Student: The target is a DUF4364 family protein from Clostridium.

Target sequence: MFKDTSELAENKLLLLYILSKLQEPTSNTHITHVVLENNLINYFSLQQYLSELIDNGFISDSKEDKTHKLTLTEPGRNTLEFFINRIPIDKISLIDKYIESSDYNKKNVQDVSASFEKRESDTLVILKIKGKDSDVMSLNISVDDEDDATKICDTWREKGPDLYEDILSLLKEK

Starting binder: SERERELQAIIEELERALEELAAGDPEADDTVDLLLLQLYLVFDFEDAFRRFSPEAQARIEAFRAR

Predicted starting complex, target first:
Amino acid sequence: MFKDTSELAENKLLLLYILSKLQEPTSNTHITHVVLENNLINYFSLQQYLSELIDNGFISDSKEDKTHKLTLTEPGRNTLEFFINRIPIDKISLIDKYIESSDYNKKNVQDVSASFEKRESDTLVILKIKGKDSDVMSLNISVDDEDDATKICDTWREKGPDLYEDILSLLKEK
Amino acid sequence: SERERELQAIIEELERALEELAAGDPEADDTVDLLLLQLYLVFDFEDAFRRFSPEAQARIEAFRAR
């Protein structure tokens, strides 16, 4: 049998599963965080597999605000459904437990946004995660430098979900 | 190329496994499933499918419909 090809196929199938469990659309940074935190696939292989899945039409990649927004396509969903039993049960359990523990994935998020406005003596950065009916998180941050404001907004658009989890974790600690 | 040789080898192995499945070998089911997964995710399935005999194509479609 074709061992290297079989492992490659399994890892690509695993990525389809993970994407189906995350709130769509998701960023490359967010799926990368999930994969690396759970020690599933190394970073370089992960990026190669994602690129190949996009090129072959299993994942849709839409570039918005300098971030890649990833969505599982109908062919990707159909392939996952057909082969889901090829995913090792221990990996399914690991991913399911990770998703169940995530406060972000439970919130029915509709929008992750960032902006800033210049004021007389500073720049106000406005970071938001919005749910269906109300704000999930809203941060107003004063900074002195518009370059810092831009960097903060870019980071939020890319990493907002992970930052939400980190902020909650830190605030819950003593 | 090495990739083309690997694709052809997978196609030939899948044709054999489909014949074994049709002959009632229960272990052929797992082999067919595994090789189809590889064709779907590692290669261009549309291109690979065209390379099968019409009989093998029909068996693949029947397998997928189960």
């Amino acid at each position: 049998m074709f061992k290297d090809t079989s492992e490659l196929a399994e890892n690509k199938l695993l990525l389809l599963y993970i994407l189906s469990k995350l709130q769509e659309p998701t960023s490359n940074t967010h799926i990368t965080h999930v994969v690396l935190e759970n020690n599933l696939i190394n970073y370089f292989s992960l990026q190669q597999y994602l690129s190949e899945l996009i090129d072959n039409g299993f994942i849709s990649d839409s570039k918005e605000d300098k971030t890649h927004k990833l969505t599982l396509t109908e062919p990707g969903r159909n392939t996952l459904e057909f082969f889901i039993n090829r995913i090792p049960i221990d990996k399914i359990s690991l991913i399911d437990k990770y998703i169940e523990s995530s406060d972000y994935n439970k919130k029915n998020v509709q929008d992750v946004s960032a902006s800033f406005e210049k004021r007389e003596s500073d720049t106000l950065v406005i970071l938001k995660i919005k749910g269906k009916d109300s704000d999930v998180m809203s941060l107003n941050i004063s900074v002195d430098d518009e370059d810092d404001a831009t960097k903060i907004c870019d980071t939020w658009r890319e990493k907002g979900p992970d930052l939400y989890e980190d902020i909650l974790s830190l605030l819950k600690e003593k | 190329s090495e990739r083309e040789r690997e694709l052809q080898a997978i196609i030939e192995e899948l044709e054999r496994a489909l014949e074994e499945l049709a002959a009632g070998d229960p272990e052929a089911d797992d082999t067919v499933d595994l090789l189809l997964l590889q064709l779907y995710l590692v290669f261009d399935f549309e291109d690979a499918f065209r390379r099968f005999s019409p009989e093998a194509q029909a068996r693949i479609e029947a397998f997928r419909a189960r």

Tutor: All structures and binding outcomes here are computed predictions, not experimental measurements.

Student: What does the binder change p.Asp33Ser do?

Tutor: Asp33, in helix 2, touches target Phe83 and forms a salt bridge with target Arg86. The modelled interface improves, making this candidate the parent for subsequent changes. Serine hardly reaches either residue, so the contacts don't explain the gain.

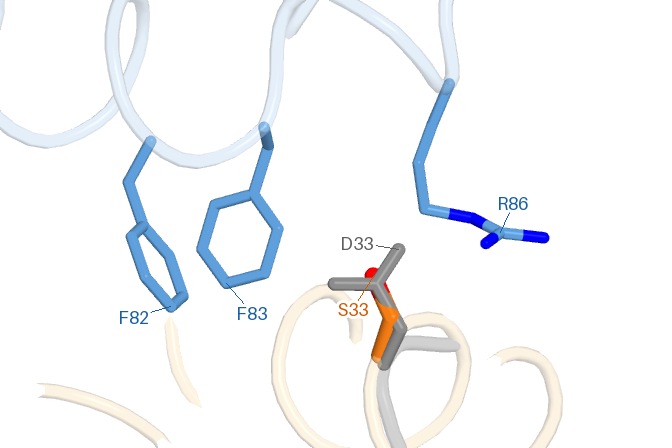
p.Asp33Ser, old side chain gray and new orange, with target Phe82, Phe83 and Arg86 in blue. Here and below, any dashes link polar atoms that lie close in one sampled model; the text follows the consensus of the predictions, so the two can differ.

Student: And p.Arg64Leu, in helix 4?

Tutor: Arg64 rests on target Phe82. The modelled interface holds steady, and the parent stays. Leucine keeps that contact, suggesting the charge is dispensable.

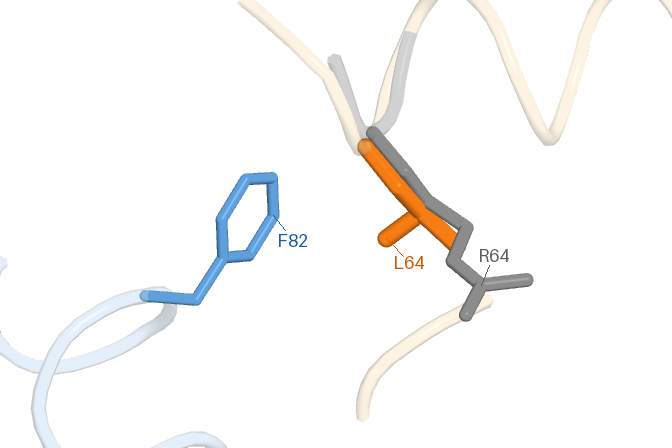
p.Arg64Leu beside target Phe82.

Student: What about p.Leu37Phe, in helix 2?

Tutor: Leu37 sits against target Ala9, Leu13, Phe83 and Arg86. Here the modelled interface deteriorates. The ring adds target Glu10, but binder Leu41 loses target Leu13 and Phe58, perhaps displaced by the extra bulk.

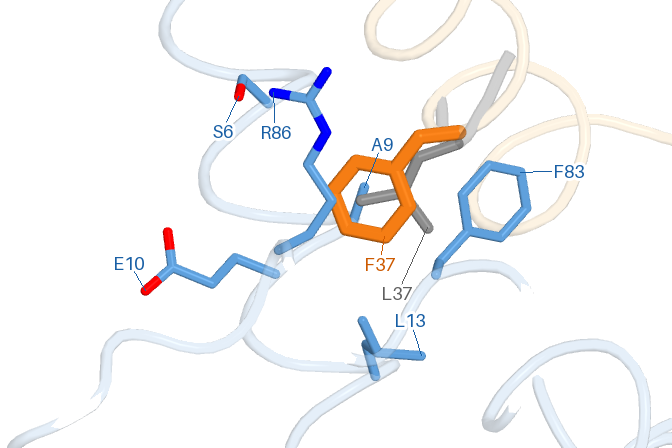
p.Leu37Phe among target Ala9, Glu10, Leu13 and Phe83.

Student: How do p.Asp30Asn and p.Leu36Tyr fare together?

Tutor: In helix 2, Asp30 makes a salt bridge to target Arg86, and Leu36 meets target Phe83. The modelled interface deteriorates sharply. Asn30 offers a hydrogen bond instead, while Tyr36 also reaches target Phe82. Lost charge pairing or crowding could be responsible.

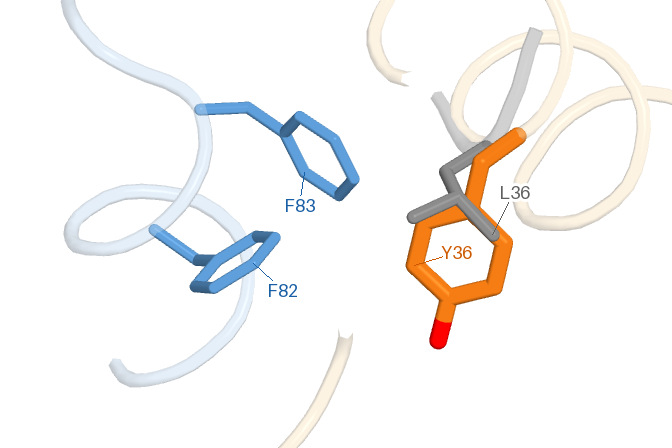
p.Leu36Tyr with target Phe82 and Phe83.

Student: What about p.Gln38Ile with p.Tyr40Gln?

Tutor: Along helix 2, Gln38 touches target Thr5 and Ser6, and Tyr40 touches target Phe83. The modelled interface improves, so both changes enter the parent. Ile38 keeps the same partners; Gln40 adds target Phe58 and Thr79, hydrogen-bonding to the latter. Either nonpolar packing by isoleucine or glutamine's fit might help, but neither is isolated.

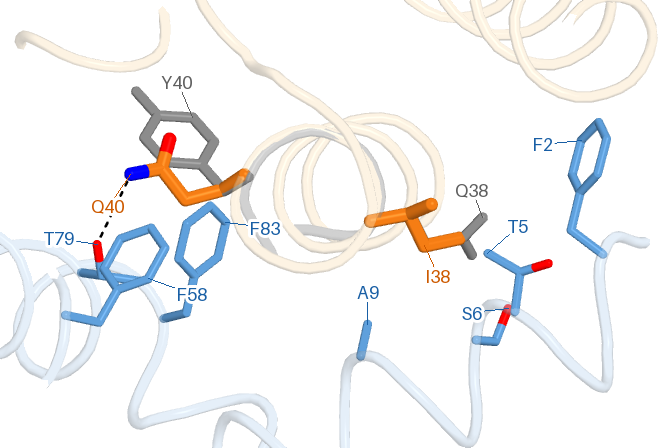
p.Gln38Ile and p.Tyr40Gln with target Thr5, Ser6, Phe58, Thr79 and Phe83.

Student: And p.Glu6Asn plus p.Leu34Tyr?

Tutor: Glu6, in helix 1, hydrogen-bonds to target Thr5; Leu34, in helix 2, lies against target Ser6 and Arg86. With this pair, the modelled interface deteriorates. Asn6 loses the bond and Tyr34 loses the arginine contact, and either loss may matter.

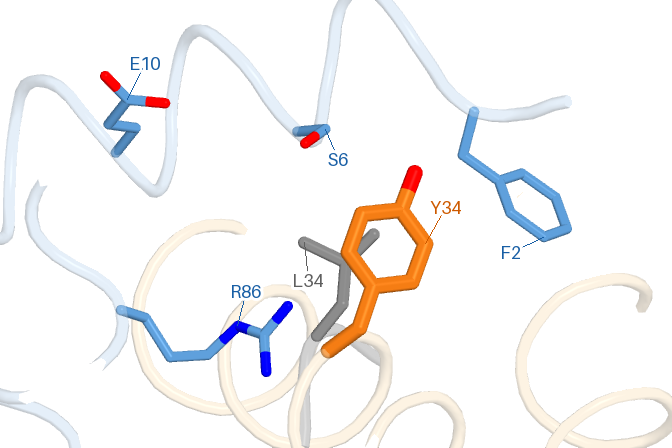
p.Leu34Tyr near target Ser6 and Arg86.

Student: What happens with p.Ala9Leu and p.Phe43Met?

Tutor: Binder Ala9, in helix 1, contacts target Phe2, while loop residue Phe43 only grazes target Thr5. The modelled interface deteriorates. Both replacements keep those contacts. Binder Glu13 and Thr31 lose target Met1, but the cause remains unclear.

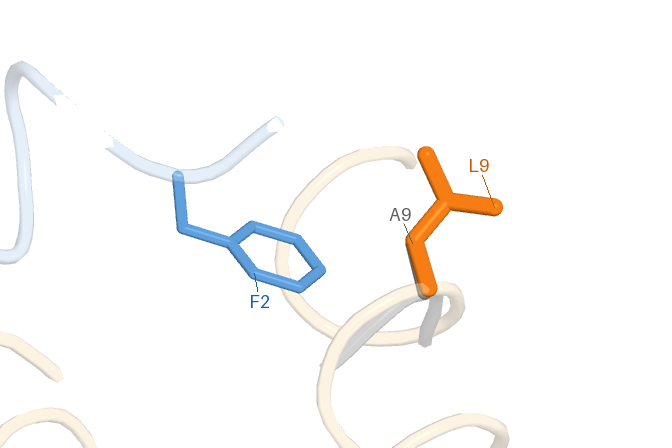
p.Ala9Leu beside target Phe2.

Student: How about p.Glu6Val?

Tutor: This replaces the hydrogen-bond partner of target Thr5, and the modelled interface deteriorates. Valine merely brushes target Phe2 and Thr5. Since asparagine also loses the bond, glutamate's reach and acceptor oxygens probably suit this spot.

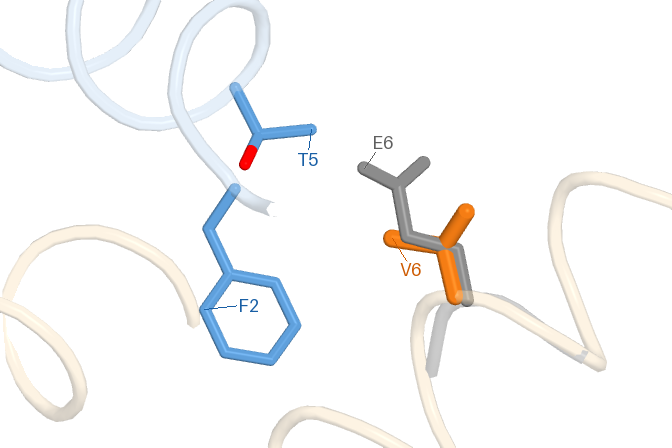
p.Glu6Val near target Phe2 and Thr5.

Student: What do p.Glu13Leu and p.Ser33Leu do?

Tutor: Glu13, in helix 1, touches target Met1 and Phe2, and in this parent Ser33 hydrogen-bonds to target Arg86. The candidate's modelled interface deteriorates. Binder Leu13 retains only Phe2, while Leu33 trades the bond for packing against target Phe82, Phe83 and Arg86. Position 33 may prefer something small and polar, though the pairing blurs that inference.

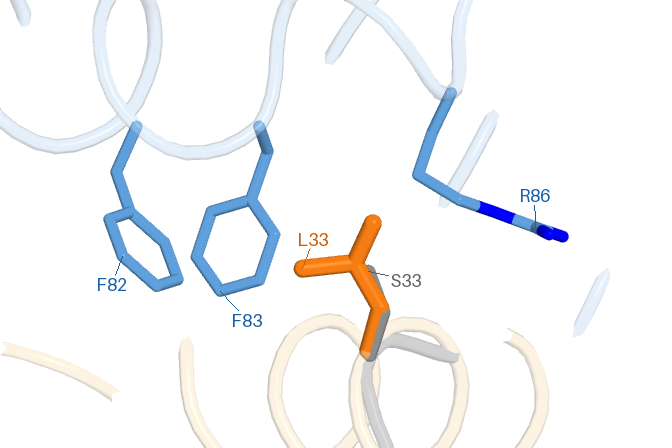
p.Ser33Leu with target Phe82, Phe83 and Arg86.

Student: And p.Leu41Tyr, in helix 2?

Tutor: Leu41 nestles among target Lys12, Leu13, Phe58 and Thr79, with a backbone hydrogen bond to the lysine. The modelled interface deteriorates severely. The candidate cannot be placed reliably, so its contacts are unknown. Tyrosine may be too large and polar for this mostly hydrophobic pocket.

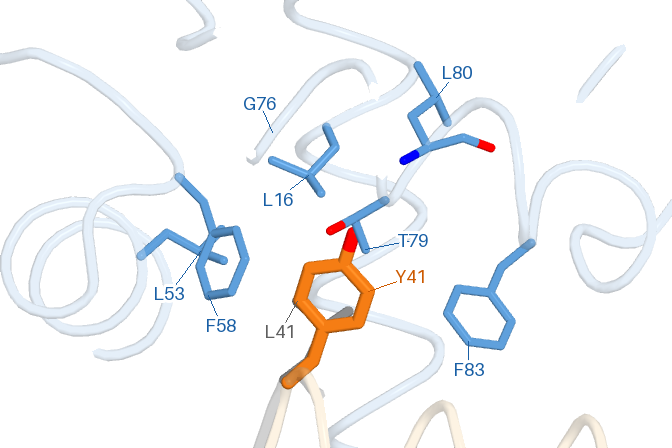
p.Leu41Tyr overlaid on the parent's pose, with target Leu16, Leu53, Phe58 and Thr79.

Student: What about p.Leu35Met, in the same helix?

Tutor: Leu35 leans on target Phe2. The modelled interface is essentially unchanged, so leucine stays. Methionine apparently supplies similar hydrophobic packing. Binder Glu13 and Thr31 lose target Met1, suggesting those contacts count for little.

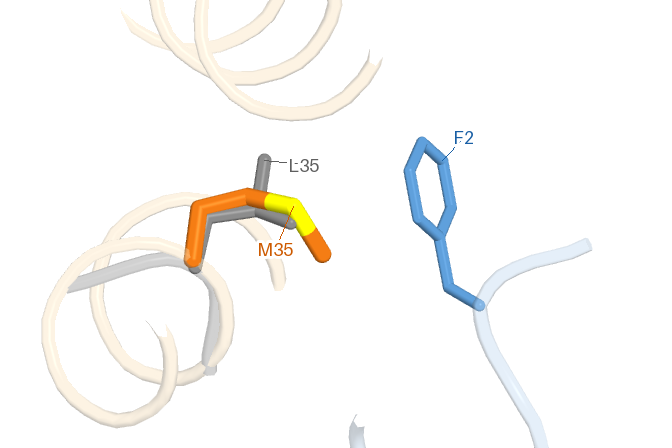
p.Leu35Met beside target Phe2.

Student: How does p.Leu37Phe fare in the current parent?

Tutor: Leu37 now touches target Ala9, Leu13 and Phe83. Again the modelled interface deteriorates. Phenylalanine adds target Glu10 and Arg86, but binder Gln40 loses target Phe58 and its hydrogen bond, and binder Leu41 loses target Leu13. The ring seems to gain contacts at its neighbors' expense.

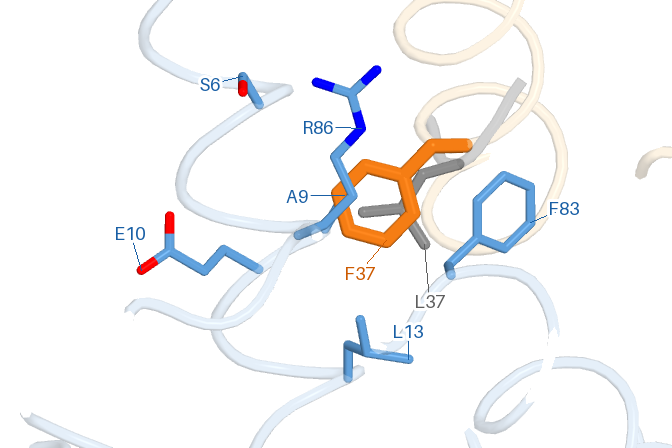
p.Leu37Phe with target Ala9, Glu10, Leu13, Phe83 and Arg86.

Student: And p.Leu37Gln?

Tutor: Leucine starts with those same three partners. The modelled interface deteriorates drastically, leaving no trustworthy arrangement to inspect. Burying an amide against nonpolar side chains is probably costly; taken with phenylalanine, this suggests both shape and hydrophobicity matter.

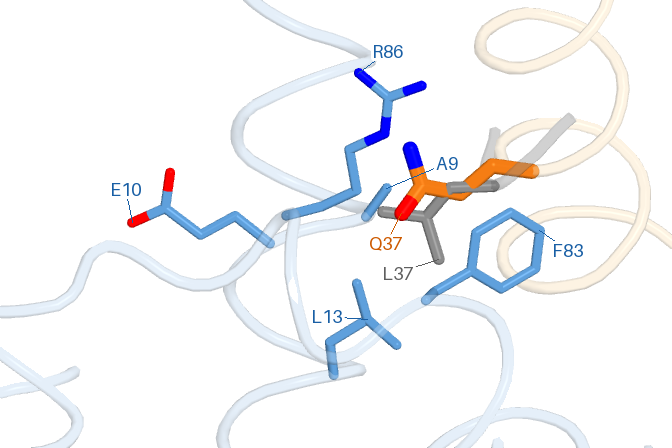
p.Leu37Gln among target Ala9, Leu13 and Phe83.

Student: What comes of p.Glu13Ala with p.Arg64Phe?

Tutor: Glu13 contacts target Met1 and Phe2, and Arg64 contacts target Phe82. The modelled interface stays about level, and neither change is kept. Ala13 retains Phe2, Phe64 adds target Phe83, and binder Glu6 and Gln40 lose their hydrogen bonds. New packing might offset those losses.

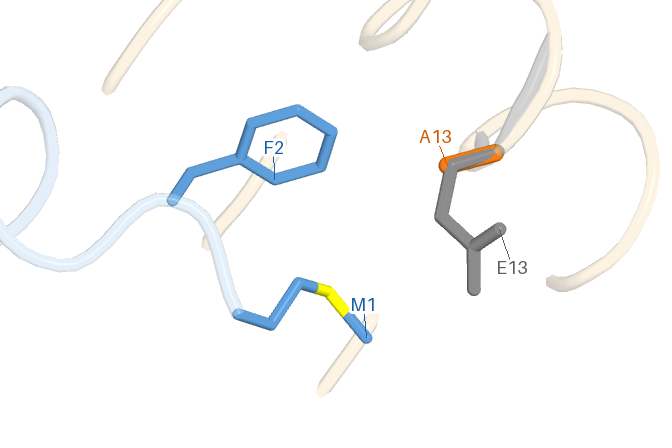
p.Glu13Ala near target Met1 and Phe2.

Student: And p.Ala9Glu with p.Ile10Phe?

Tutor: Both original residues press on target Phe2 from helix 1. The modelled interface deteriorates greatly. Glu9 shifts to target Met1, Phe10 stays on Phe2, and binder Glu6 loses its hydrogen bond. Either charge or bulk beside the target's ring could be to blame.

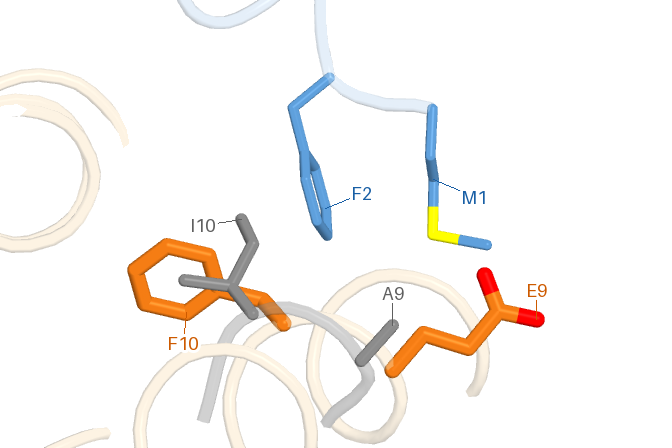
p.Ala9Glu and p.Ile10Phe with target Met1 and Phe2.

Student: What does p.Leu34His do?

Tutor: Leu34 spans target Ser6 and Arg86. The modelled interface comes out much the same, and the parent stands. Histidine hydrogen-bonds to the serine and still touches the arginine, plausibly an even trade at this polar patch.

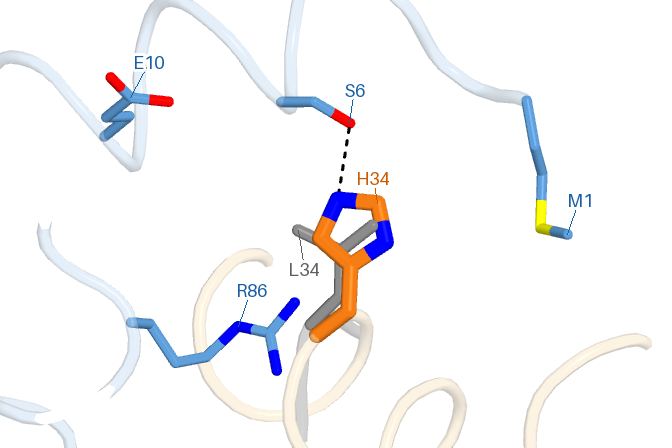
p.Leu34His near target Ser6 and Arg86.

Student: How about p.Gln40Ser?

Tutor: Gln40 touches target Phe58, Thr79 and Phe83, hydrogen-bonding to the threonine. The modelled interface neither improves nor deteriorates appreciably, so glutamine remains. Serine scarcely reaches the two rings, implying glutamine's contacts are dispensable. The earlier gain may owe more to binder Ile38 or to removing tyrosine.

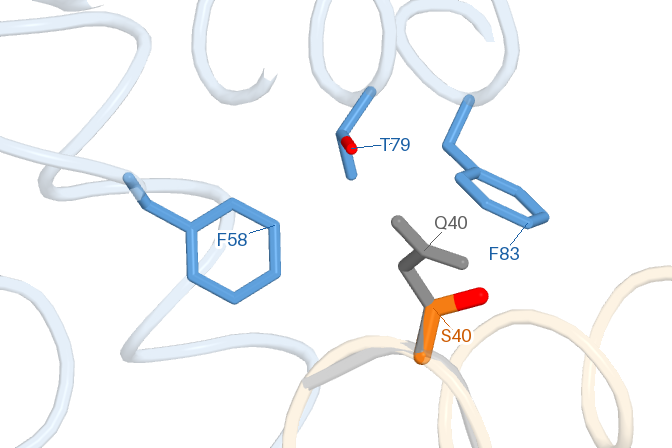
p.Gln40Ser with target Phe58, Thr79 and Phe83.

Student: And p.Leu34Phe with p.Leu37Met?

Tutor: Leu34 meets target Ser6 and Arg86; Leu37 meets target Ala9, Leu13 and Phe83. The modelled interface deteriorates. Phe34 keeps its partners, whereas Met37 exchanges target Leu13 for Glu10 and Arg86. Poorer hydrophobic packing at 37 is plausible, though Phe34 may contribute.

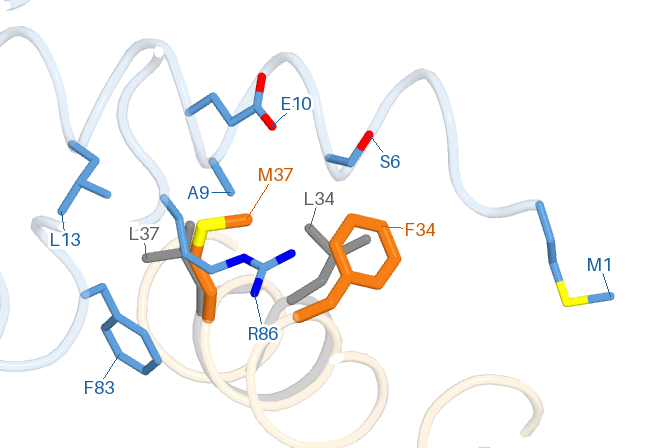
p.Leu34Phe and p.Leu37Met with target Ser6, Ala9, Leu13 and Arg86.

Student: Which candidate is best overall?

Tutor: The one carrying p.Asp33Ser, p.Gln38Ile and p.Tyr40Gln. Its modelled interface improves greatly on the starting binder's and is predicted with confidence.

Final binder: SERERELQAIIEELERALEELAAGDPEADDTVSLLLLILQLVFDFEDAFRRFSPEAQARIEAFRAR

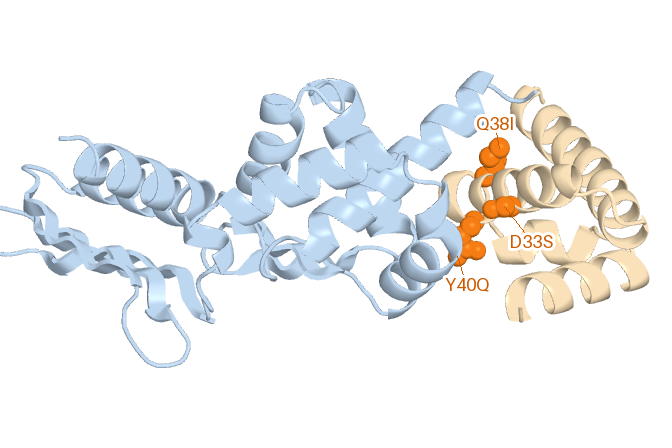
The final complex, target pale blue and binder pale orange, with changed side chains as orange spheres.

Student: What does this target want from a binder?

Tutor: The predictions favor a helix 2 with leucines at 37 and 41, fitted against target Ala9, Leu13, Phe58 and Phe83. Around them, nonpolar binder residues cover the surface: Ala9, Ile10 and Leu35 on target Phe2, Ile38 and Val42 on target Thr5, Leu36 on target Phe83, and Phe63 on target Phe82.

Among polar binder residues, they favor Glu6 toward target Thr5, serine at 33 and, less certainly, Asp30 toward target Arg86. Position 40 accepts glutamine or serine, 34 histidine, 35 methionine and 64 leucine.

They disfavor aromatics at 37 or 41, glutamine at 37 and valine at 6. Paired changes also caution against enlarging binder positions 9, 10, 33 and 36, even where a bigger side chain adds contacts.